# Interface mutations in a minibinder against ribosomal RNA small subunit methyltransferase A

Target, the methyltransferase from Oscillospiraceae bacterium: MNLCDIRTVREILAAFGTETKKGFGQNFLINAAVPEGIADACCDDRDSVIVEIGPGIGCLTAELAKRYKRVIAFEIDRTLIPVLKYTLGSYSNVEVINADILKVDLVEVLREKAAGERVSVCANLPYYITTPILMRLLECGYPFDSITVMVQREVADRLCAAPGSADYGAITASLCYYGAPKKLFTVTAGNFMPAPKVDSAVVRIDLWRDKPVKPQSPELFFKVIRAAFGQRRKTLTNALSTAFPELSKDALTAAVTSCGHDARIRGERLSTAEFAVLADALLPLLS

Starting minibinder, 87 residues: MSYVDVLYKLLEWLYEKSEELKENYKEVIEQLIKQYKEHKEKYGDKENTEESKYLFRAMIEYLKFQIFLYDIDEEEVKKEIKKLEEL

In silico complex, binder last:
């Protein structure tokens, strides 16, 4: 069964009465090389459990099931559950859970279903759903090995940007606290039906087992990052003075220079680790 | 025409506005709030299903992600998003 053949996909959806249903506006991958490439690259360990979010008709799911110990897929659309039983029926290592990933206690579910296992996440969803799900996965506290998603090319460039580059932003610095992002490959618009207006890219984030960046106050650390980028064109001191009006500019400048930076540095020049050092320098001044 | 269909159209509209959001975020957020209120008044309470709740939540989180992506950190924007979350 070729789940990337549009005729096959249309026949399956029609047989289950879902062809005209407007479930989540998904563009279908019509090039089997794309889900094969995602499944190959999303995890280095074939003995891992893969959590898939939004399997759709099971195209990527099947490729994951061929490669990894087990696949646990979360699908919100209950009308796709019988479809997935049909398309994935030949695989004994796939479990499909009808649940809202934005509501489910994913940590509790995985501690029950994947106890003692190495777990990575793989998802191909409409990007307006993918990006909120990515942030929830990073923040939930479950020790995933990696998270692999497909996003718009511009989003991938920003997530993976280096400090000081045009694409480097608060989200980049914040993401690197959780893991190391890498753009794996571009997926051109022609690989979808219907074709989206822009190209996509596959991003893999390898989550730290032991975070290299350990701010004393994570809350302050993230506040400092957002403050620095909220007024990107200003010096770091001036940007911080807006977010910390209780501190004098002299105190802020002293904190910045005590971290080894020029007094007129812009926040976009700081790495995630450098933001943590700065946040720690500011912390005693705020008590 | 269902409330779920309306929410999908709003998501598609917001997606098409992503570049405008980058440069004109206040206007985009105001238009989103206006359109959502108009559609909710017409359809909303009658058809508040698990799917419509999911799509509304996804829309809010997508907007939060987009303003974070573009380093938008203004108090007025935060207040408008909070108003939207309370709908």
């Amino acid at each position: 069964m070729n789940l990337c053949d549009i005729r096959t996909v249309r026949e399956i959806l029609a047989a289950f009465g879902t062809e005209t249903k407007k479930g989540f506006g998904q563009n279908f991958l019509i090039n089997a090389a794309v889900p094969e490439g995602i499944a190959d690259a999303c995890c280095d360990d074939r003995d891992s459990v893969i959590v898939e979010i939004g399997p759709g008709i099971g195209c990527l799911t099947a490729e994951l099931a061929k490669r990894y110990k087990r696949v646990i897929a979360f699908e919100i659309d209950r009308t796709l559950i019988p479809v997935l039983k049909y398309t994935l029926g030949s695989y004994s290592n796939v479990e499909v859970i009808n649940a809202d990933i934005l509501k489910v206690d994913l940590v509790e579910v995985l501690r029950e279903k994947a106890a003692g296992e190495r777990v990575s996440v793989c998802a191909n969803l409409p990007y307006y759903i993918t990006t909120p799900i990515l942030m929830r996965l990073l923040e939930c506290g479950y020790p995933f090995d990696s998270i692999t998603v497909m996003v718009q090319r511009e989003v991938a460039d920003r997530l993976c940007a280096a400090p000081g580059s045009a694409d480097y932003g608060a989200i980049t610095a914040s993401l690197c606290y959780y893991g190391a992002p890498k753009k794996l490959f571009t997926v051109t618009a022609g690989n979808f039906m219907p074709a989206p207006k822009v190209d996509s890219a596959v991003v893999r984030i390898d989550l730290w087992r032991d975070k290299p960046v350990k701010p004393q106050s994570p809350e302050l650390f993230f506040k400092v990052i957002r403050a620095a980028f909220g007024q990107r064109r200003k010096t770091l001191t001036n940007a911080l003075s807006t977010a910390f009006p209780e501190l004098s500019k002299d105190a802020l400048t002293a904190a910045v220079t005590s971290c080894g930076h020029d007094a007129r540095i812009r926040g976009e020049r700081l790495s995630t680790a450098e933001f943590a050092v700065l946040a720690d320098a500011l912390l005693p001044l705020l008590s | 025409m269902s409330y779920v269909d309306v929410l999908y159209k709003l998501l598609e509209w917001l997606y098409e506005k992503s570049e405008e959001l980058k440069e004109n975020y206040k206007e985009v957020i105001e238009q989103l709030i206006k359109q959502y209120k108009e559609h909710k008044e017409k359809y909303g309470d009658k058809e508040n299903t698990e799917e419509s709740k999911y799509l509304f939540r996804a829309m809010i989180e997508y907007l939060k992600f987009q303003i974070f992506l573009y380093d938008i950190d203004e108090e007025e924007v935060k207040k408008e998003i909070k108003k939207l979350e309370e709908l």

In the starting model, binder helix 3 lay across the target, running from target D100 and K103, over a largely nonpolar stretch around P132 and M135, to A170 and I171. Binder helix 1 rested on target Y127 and Y128, and the loop after helix 3 reached target R158 and R232. All structures, and all judgments of whether binding rose, fell or held, were computed rather than measured. Each variant was built on, and compared with, the best design up to that point, termed the working design.

## Helix 3 and its neighbouring segments

Predicted affinity after E51->T, Y54->M and E61->V stood below that of the starting design. Binder Y54 had rested against target I76, D100, L102 and I129, and binder E61 against target P132, whereas E51 had no persistent partner. The variant could not be placed reliably. Loss of the ring at position 54 was a plausible cause, but was not tested alone.

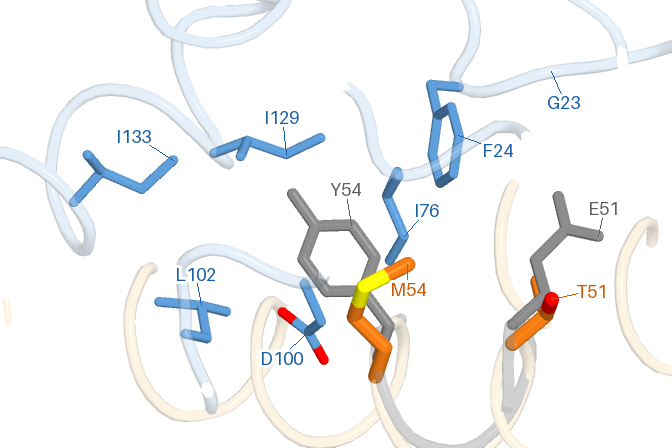
Y54->M and E51->T overlaid on the earlier pose near target I76, D100, L102 and I129, with old side chains gray, new ones orange and target residues blue. In every panel, a dashed line is a polar contact in that particular model; the text counts only contacts that most of the models share.

With R57->W, Y62->W and F68->L, modelled engagement with the target faded. Binder W57 traded a salt bridge to target D100 for packing against target L102 and P132. Binder W62 kept target Y128 but lost Y127, and binder L68 kept target I171 but lost A170 and R226. The new nonpolar contacts apparently did not repay these combined losses.

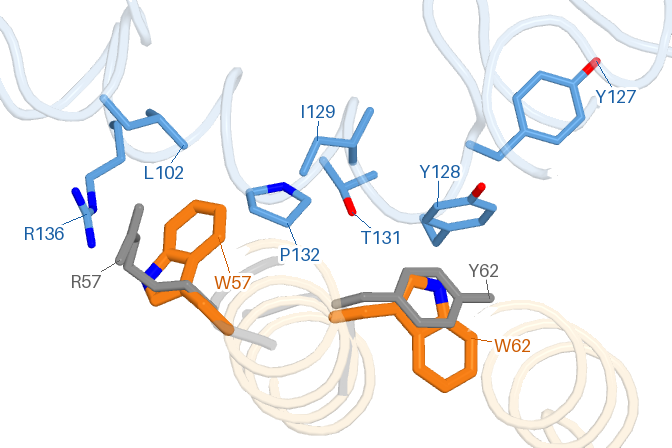
Y62->W and R57->W beside target L102, Y127, Y128 and P132.

D73->H, set against the working design, was predicted to bind about equally well and was not retained. The aspartate in this binder loop had only grazed target G230, and the histidine found no lasting partner, so little was at stake either way.

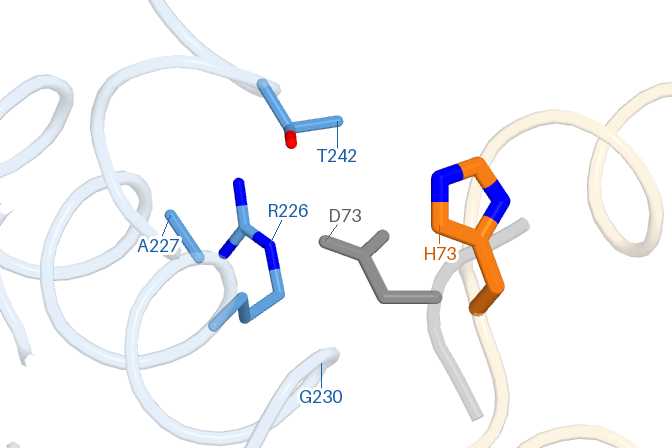
D73->H near target R226, A227 and G230.

When introduced together, Q31->E, K34->E and M59->R were predicted to impair binding severely. None of the original residues had steadily touched the target, and the variant's placement was uncertain, so contacts did not explain the result. The altered charges in helices 2 and 3 may have disturbed the binder's own fold.

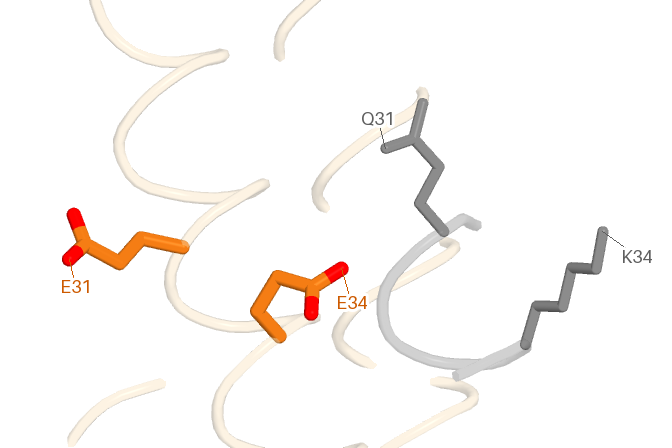
Q31->E and K34->E overlaid on the earlier pose, with no target residue near enough to draw.

Computed affinity after Y8->F and F68->K fell below that of the working design. Binder Y8 had only brushed target F24 and Y128, while binder F68 had packed against target A170, I171 and R226. No dependable arrangement emerged. A lysine would be expected to suit that nonpolar, arginine-flanked patch poorly, although the lost hydroxyl at position 8 could also have mattered.

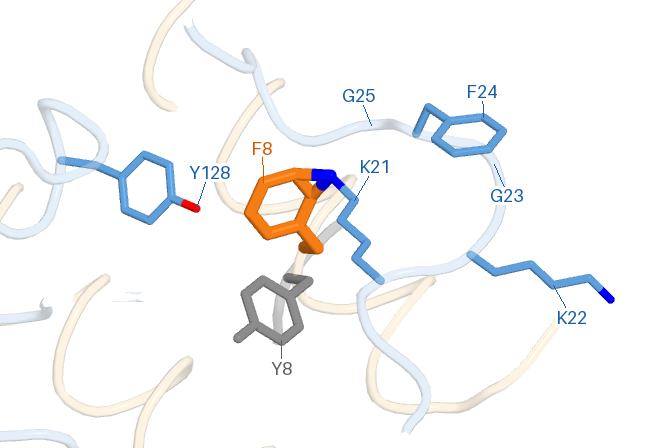
Y8->F near target K21, F24 and Y128.

For the variant carrying Y54->H, L69->A and D71->Y, predicted engagement faded sharply. Binder D71 had formed salt bridges with target R158 and R232 and a hydrogen bond to the backbone of target A170, while binder L69 had leaned on target R158. The new contacts could not be resolved. The mutations removed a well-paired charge, shortened one packing side chain and made the ring at position 54 smaller and more polar, any of which might have contributed.

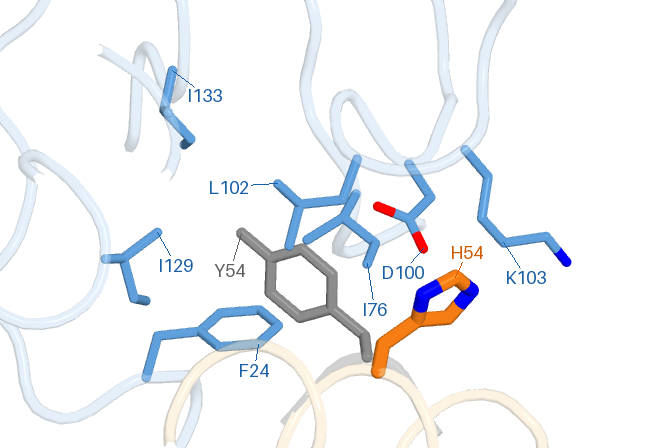
Y54->H overlaid on the earlier pose among target I76, D100, L102 and I129.

L69->Q with D73->A, compared with the working design, gave weaker predicted binding. Binder L69 had both packed against target R158 and hydrogen-bonded to it through the backbone; the variant yielded no trustworthy pose. Since position 73 had tolerated histidine, the polar glutamine at 69 seemed the likelier cause, though it was not isolated.

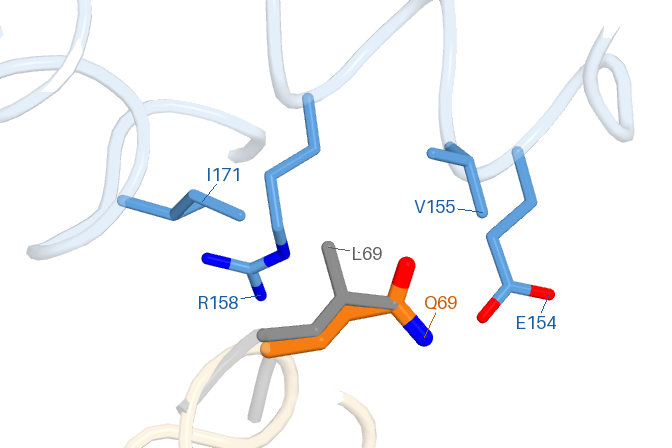
L69->Q beside target E154, V155, R158 and I171.

Introduced alone, R57->M greatly impaired modelled binding. The binder arginine had paired with target D100 and lain against target K103. Methionine offered a long, flexible side chain without the charge, and the complex was no longer predicted with confidence. This single change suggested that the salt bridge helped anchor helix 3.

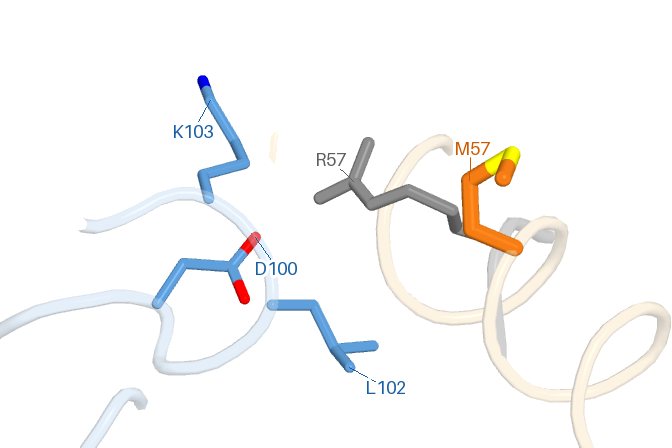
R57->M overlaid on the earlier pose beside target D100, L102 and K103.

Predicted affinity after F68->L alone stood far above that of the working design, and the mutation was carried forward. Leucine met the same target residues as phenylalanine: A170, I171 and R226. Elsewhere, binder E12 and Y15 gained packing on target Y128 and binder E51 on target I76, while binder D71 lost its salt bridge to target R158. The smaller side chain may have let the whole binder settle more favorably. The earlier setback involving F68->L therefore probably arose from one or both accompanying tryptophans.

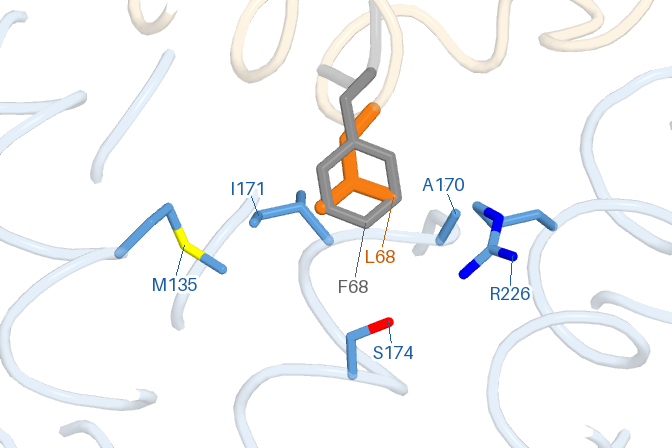
F68->L among target M135, A170, I171, S174 and R226.

## The face formed by helices 1 and 3

With E12->I, T49->S and L68->M, computed engagement dropped steeply. Binder I12 still packed on target Y128 but could not make the glutamate's hydrogen bond to it. Binder M68 held target I171 while losing A170 and R226, and position 49 had no regular contact before or after. The lost hydrogen bond and the reduced packing were both credible causes.

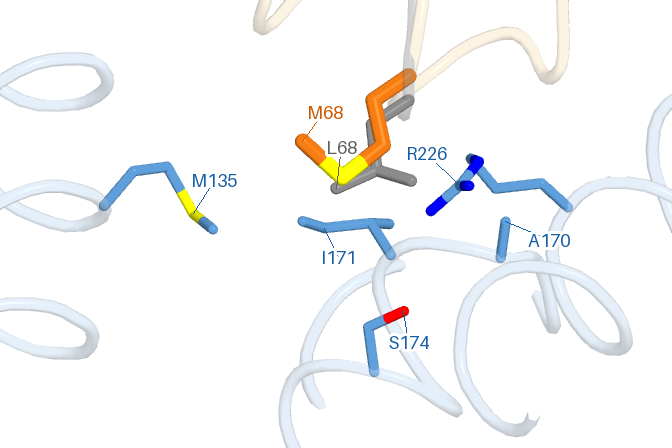
L68->M near target A170, I171 and R226.

D5->Q with E61->Y was predicted to bind more strongly than the working design, and both mutations were kept. Binder Y61 retained the contact with target P132 and added target L102, a nonpolar surface that probably suited a ring better than a carboxylate. Binder Q5 hydrogen-bonded to target E19, where the aspartate had only skimmed target T20 and K21, and binder V4 and Y8 came to rest on target K21. Either helix could have supplied the gain.

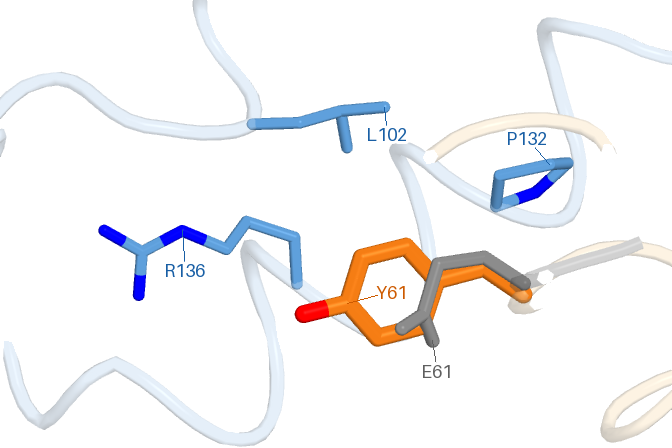
E61->Y beside target L102, P132 and R136.

When introduced into this binder, Y8->D, R57->Y and A58->F markedly impaired predicted binding. Binder D8 lost the packing on target K21, and binder Y57 gave up the salt bridge to target D100 without finding another partner. Binder F58 pressed on target L102 and P132, which alanine had scarcely reached. The pose shifted, bringing binder L11 onto target F24 but breaking contacts made by binder V4, Q5 and E12. The result agreed with a need for arginine at 57, although bulk at 58 might also have displaced the helix.

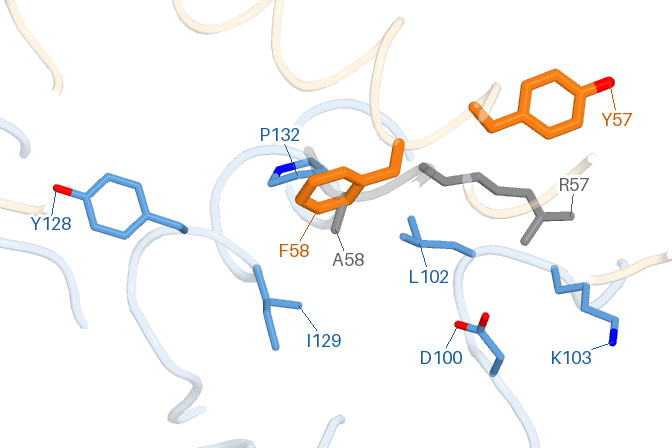
A58->F and R57->Y near target D100, L102, K103 and P132.

Modelled affinity after V4->A, E12->K and E74->D lay far below that of the working design. Binder A4 no longer reached target K21, and binder K12 left target Y128. In helix 4, the shorter D74 lost the salt bridge to target R226, which now lay against binder D73 and near the like charge of binder K78. Preserving the acid's charge thus did not preserve its pairing, but the cost could not be apportioned among the mutations.

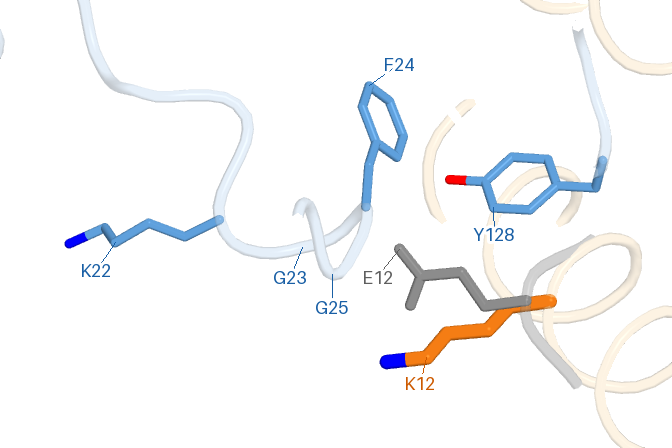
E12->K near target F24, G25 and Y128.

In the variant with Y15->S, A58->M and L69->V, engagement was predicted to weaken. Serine forfeited the packing of binder Y15 on target Y127, Y128 and Q152, along with its hydrogen bond to Q152. Binder V69 kept the backbone hydrogen bond to target R158 but packed on target I171 instead. Binder M58 gained target L102, I129, P132 and I133, yet any benefit there was apparently outweighed, perhaps by loss of the tyrosine.

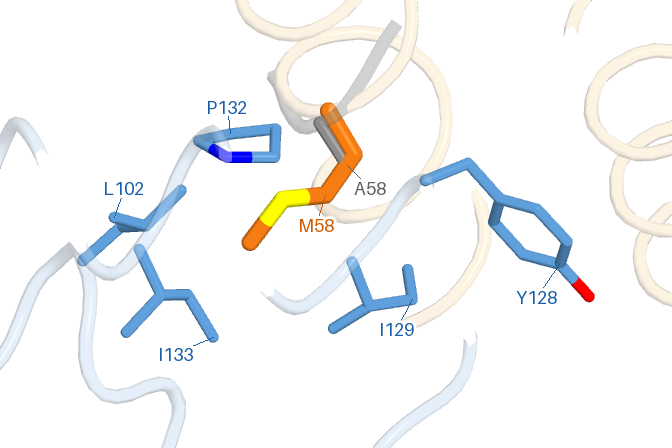
A58->M among target L102, I129, P132 and I133.

E16->A, E19->F and E51->R, weighed against the working design, gave much weaker computed binding. Binder E51 had formed a salt bridge with target K21 while lying against target I76 and the like-charged D77. Binder E19 had sat near target E154, and binder E16 had no stable partner. The variant's position was too uncertain to interpret. Arginine at 51 might have complemented target D77 but repelled target K21, one possible reason for the decline.

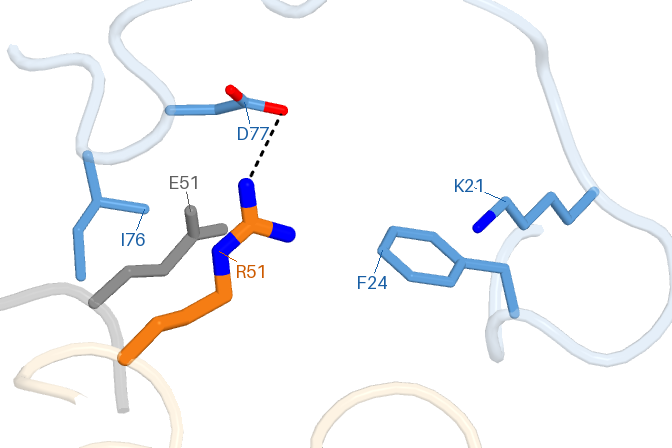
E51->R near target K21, F24, I76 and D77.

Introduced together, E19->K, Y54->F and L69->Y improved predicted binding, and all were retained. Binder K19 made only glancing contact with target Q152, but the change removed an acid from beside target E154. Binder F54 kept target I76, D100 and L102 and added I129. Binder Y69 preserved the packing and backbone hydrogen bond with target R158 and reached target V155, which binder F65 relinquished. Binder A58 and Y61 also gained target P132 and R136, respectively, and binder L68 formed a backbone hydrogen bond with target I171. Relieved repulsion and closer packing may both have helped.

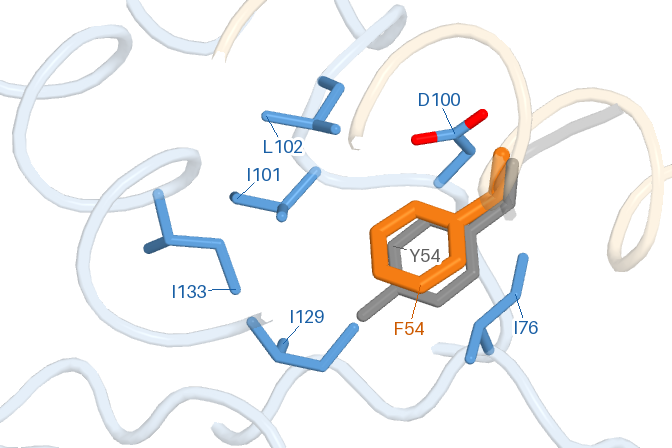
Y54->F among target I76, D100, L102 and I129.

## The interface as a whole

The best design combined D5->Q, E19->K, Y54->F, E61->Y, F68->L and L69->Y. Its interface was modelled with confidence, and it was predicted to bind far better than the starting design.

Final sequence: MSYVQVLYKLLEWLYEKSKELKENYKEVIEQLIKQYKEHKEKYGDKENTEESKFLFRAMIYYLKFQILYYDIDEEEVKKEIKKLEEL

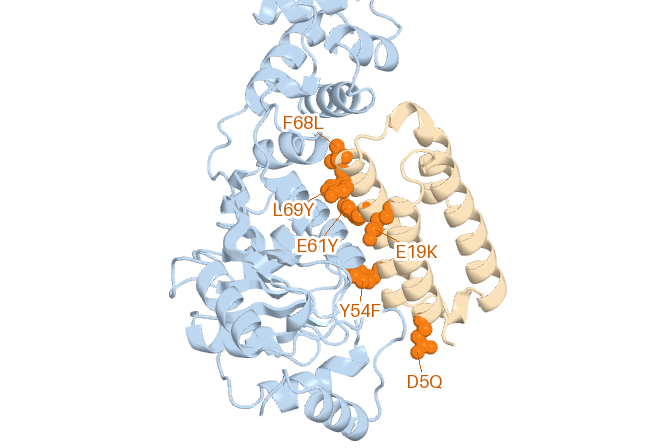
The whole final complex, with the target pale blue, the binder pale orange and side chains that differ from the start as orange spheres.

The predictions favored a largely nonpolar face on binder helix 3, with rings at position 54 against target I76, L102 and I129, at 61 over target P132, at 65 against target M135 and I171, and at 69 against target V155 and R158. Single mutations gave the firmest guidance: leucine rather than phenylalanine at binder 68, and arginine at binder 57 opposite target D100.

Other preferences rested on grouped mutations or modelled contacts. These favored keeping binder E12, Y15 and Y62 around target Y128, a hydrogen-bonding glutamine at binder 5, and the binder acids E50, E51, D71 and E74 opposite target K103, K21, R232 and R226, respectively. The predictions argued most clearly against replacing binder R57. More tentatively, they argued against lysine or methionine at 68, methionine or histidine at 54, shrinking Y15, reversing or shortening the paired acids, placing an acid beside target E154, and assuming that charge changes away from the interface were harmless.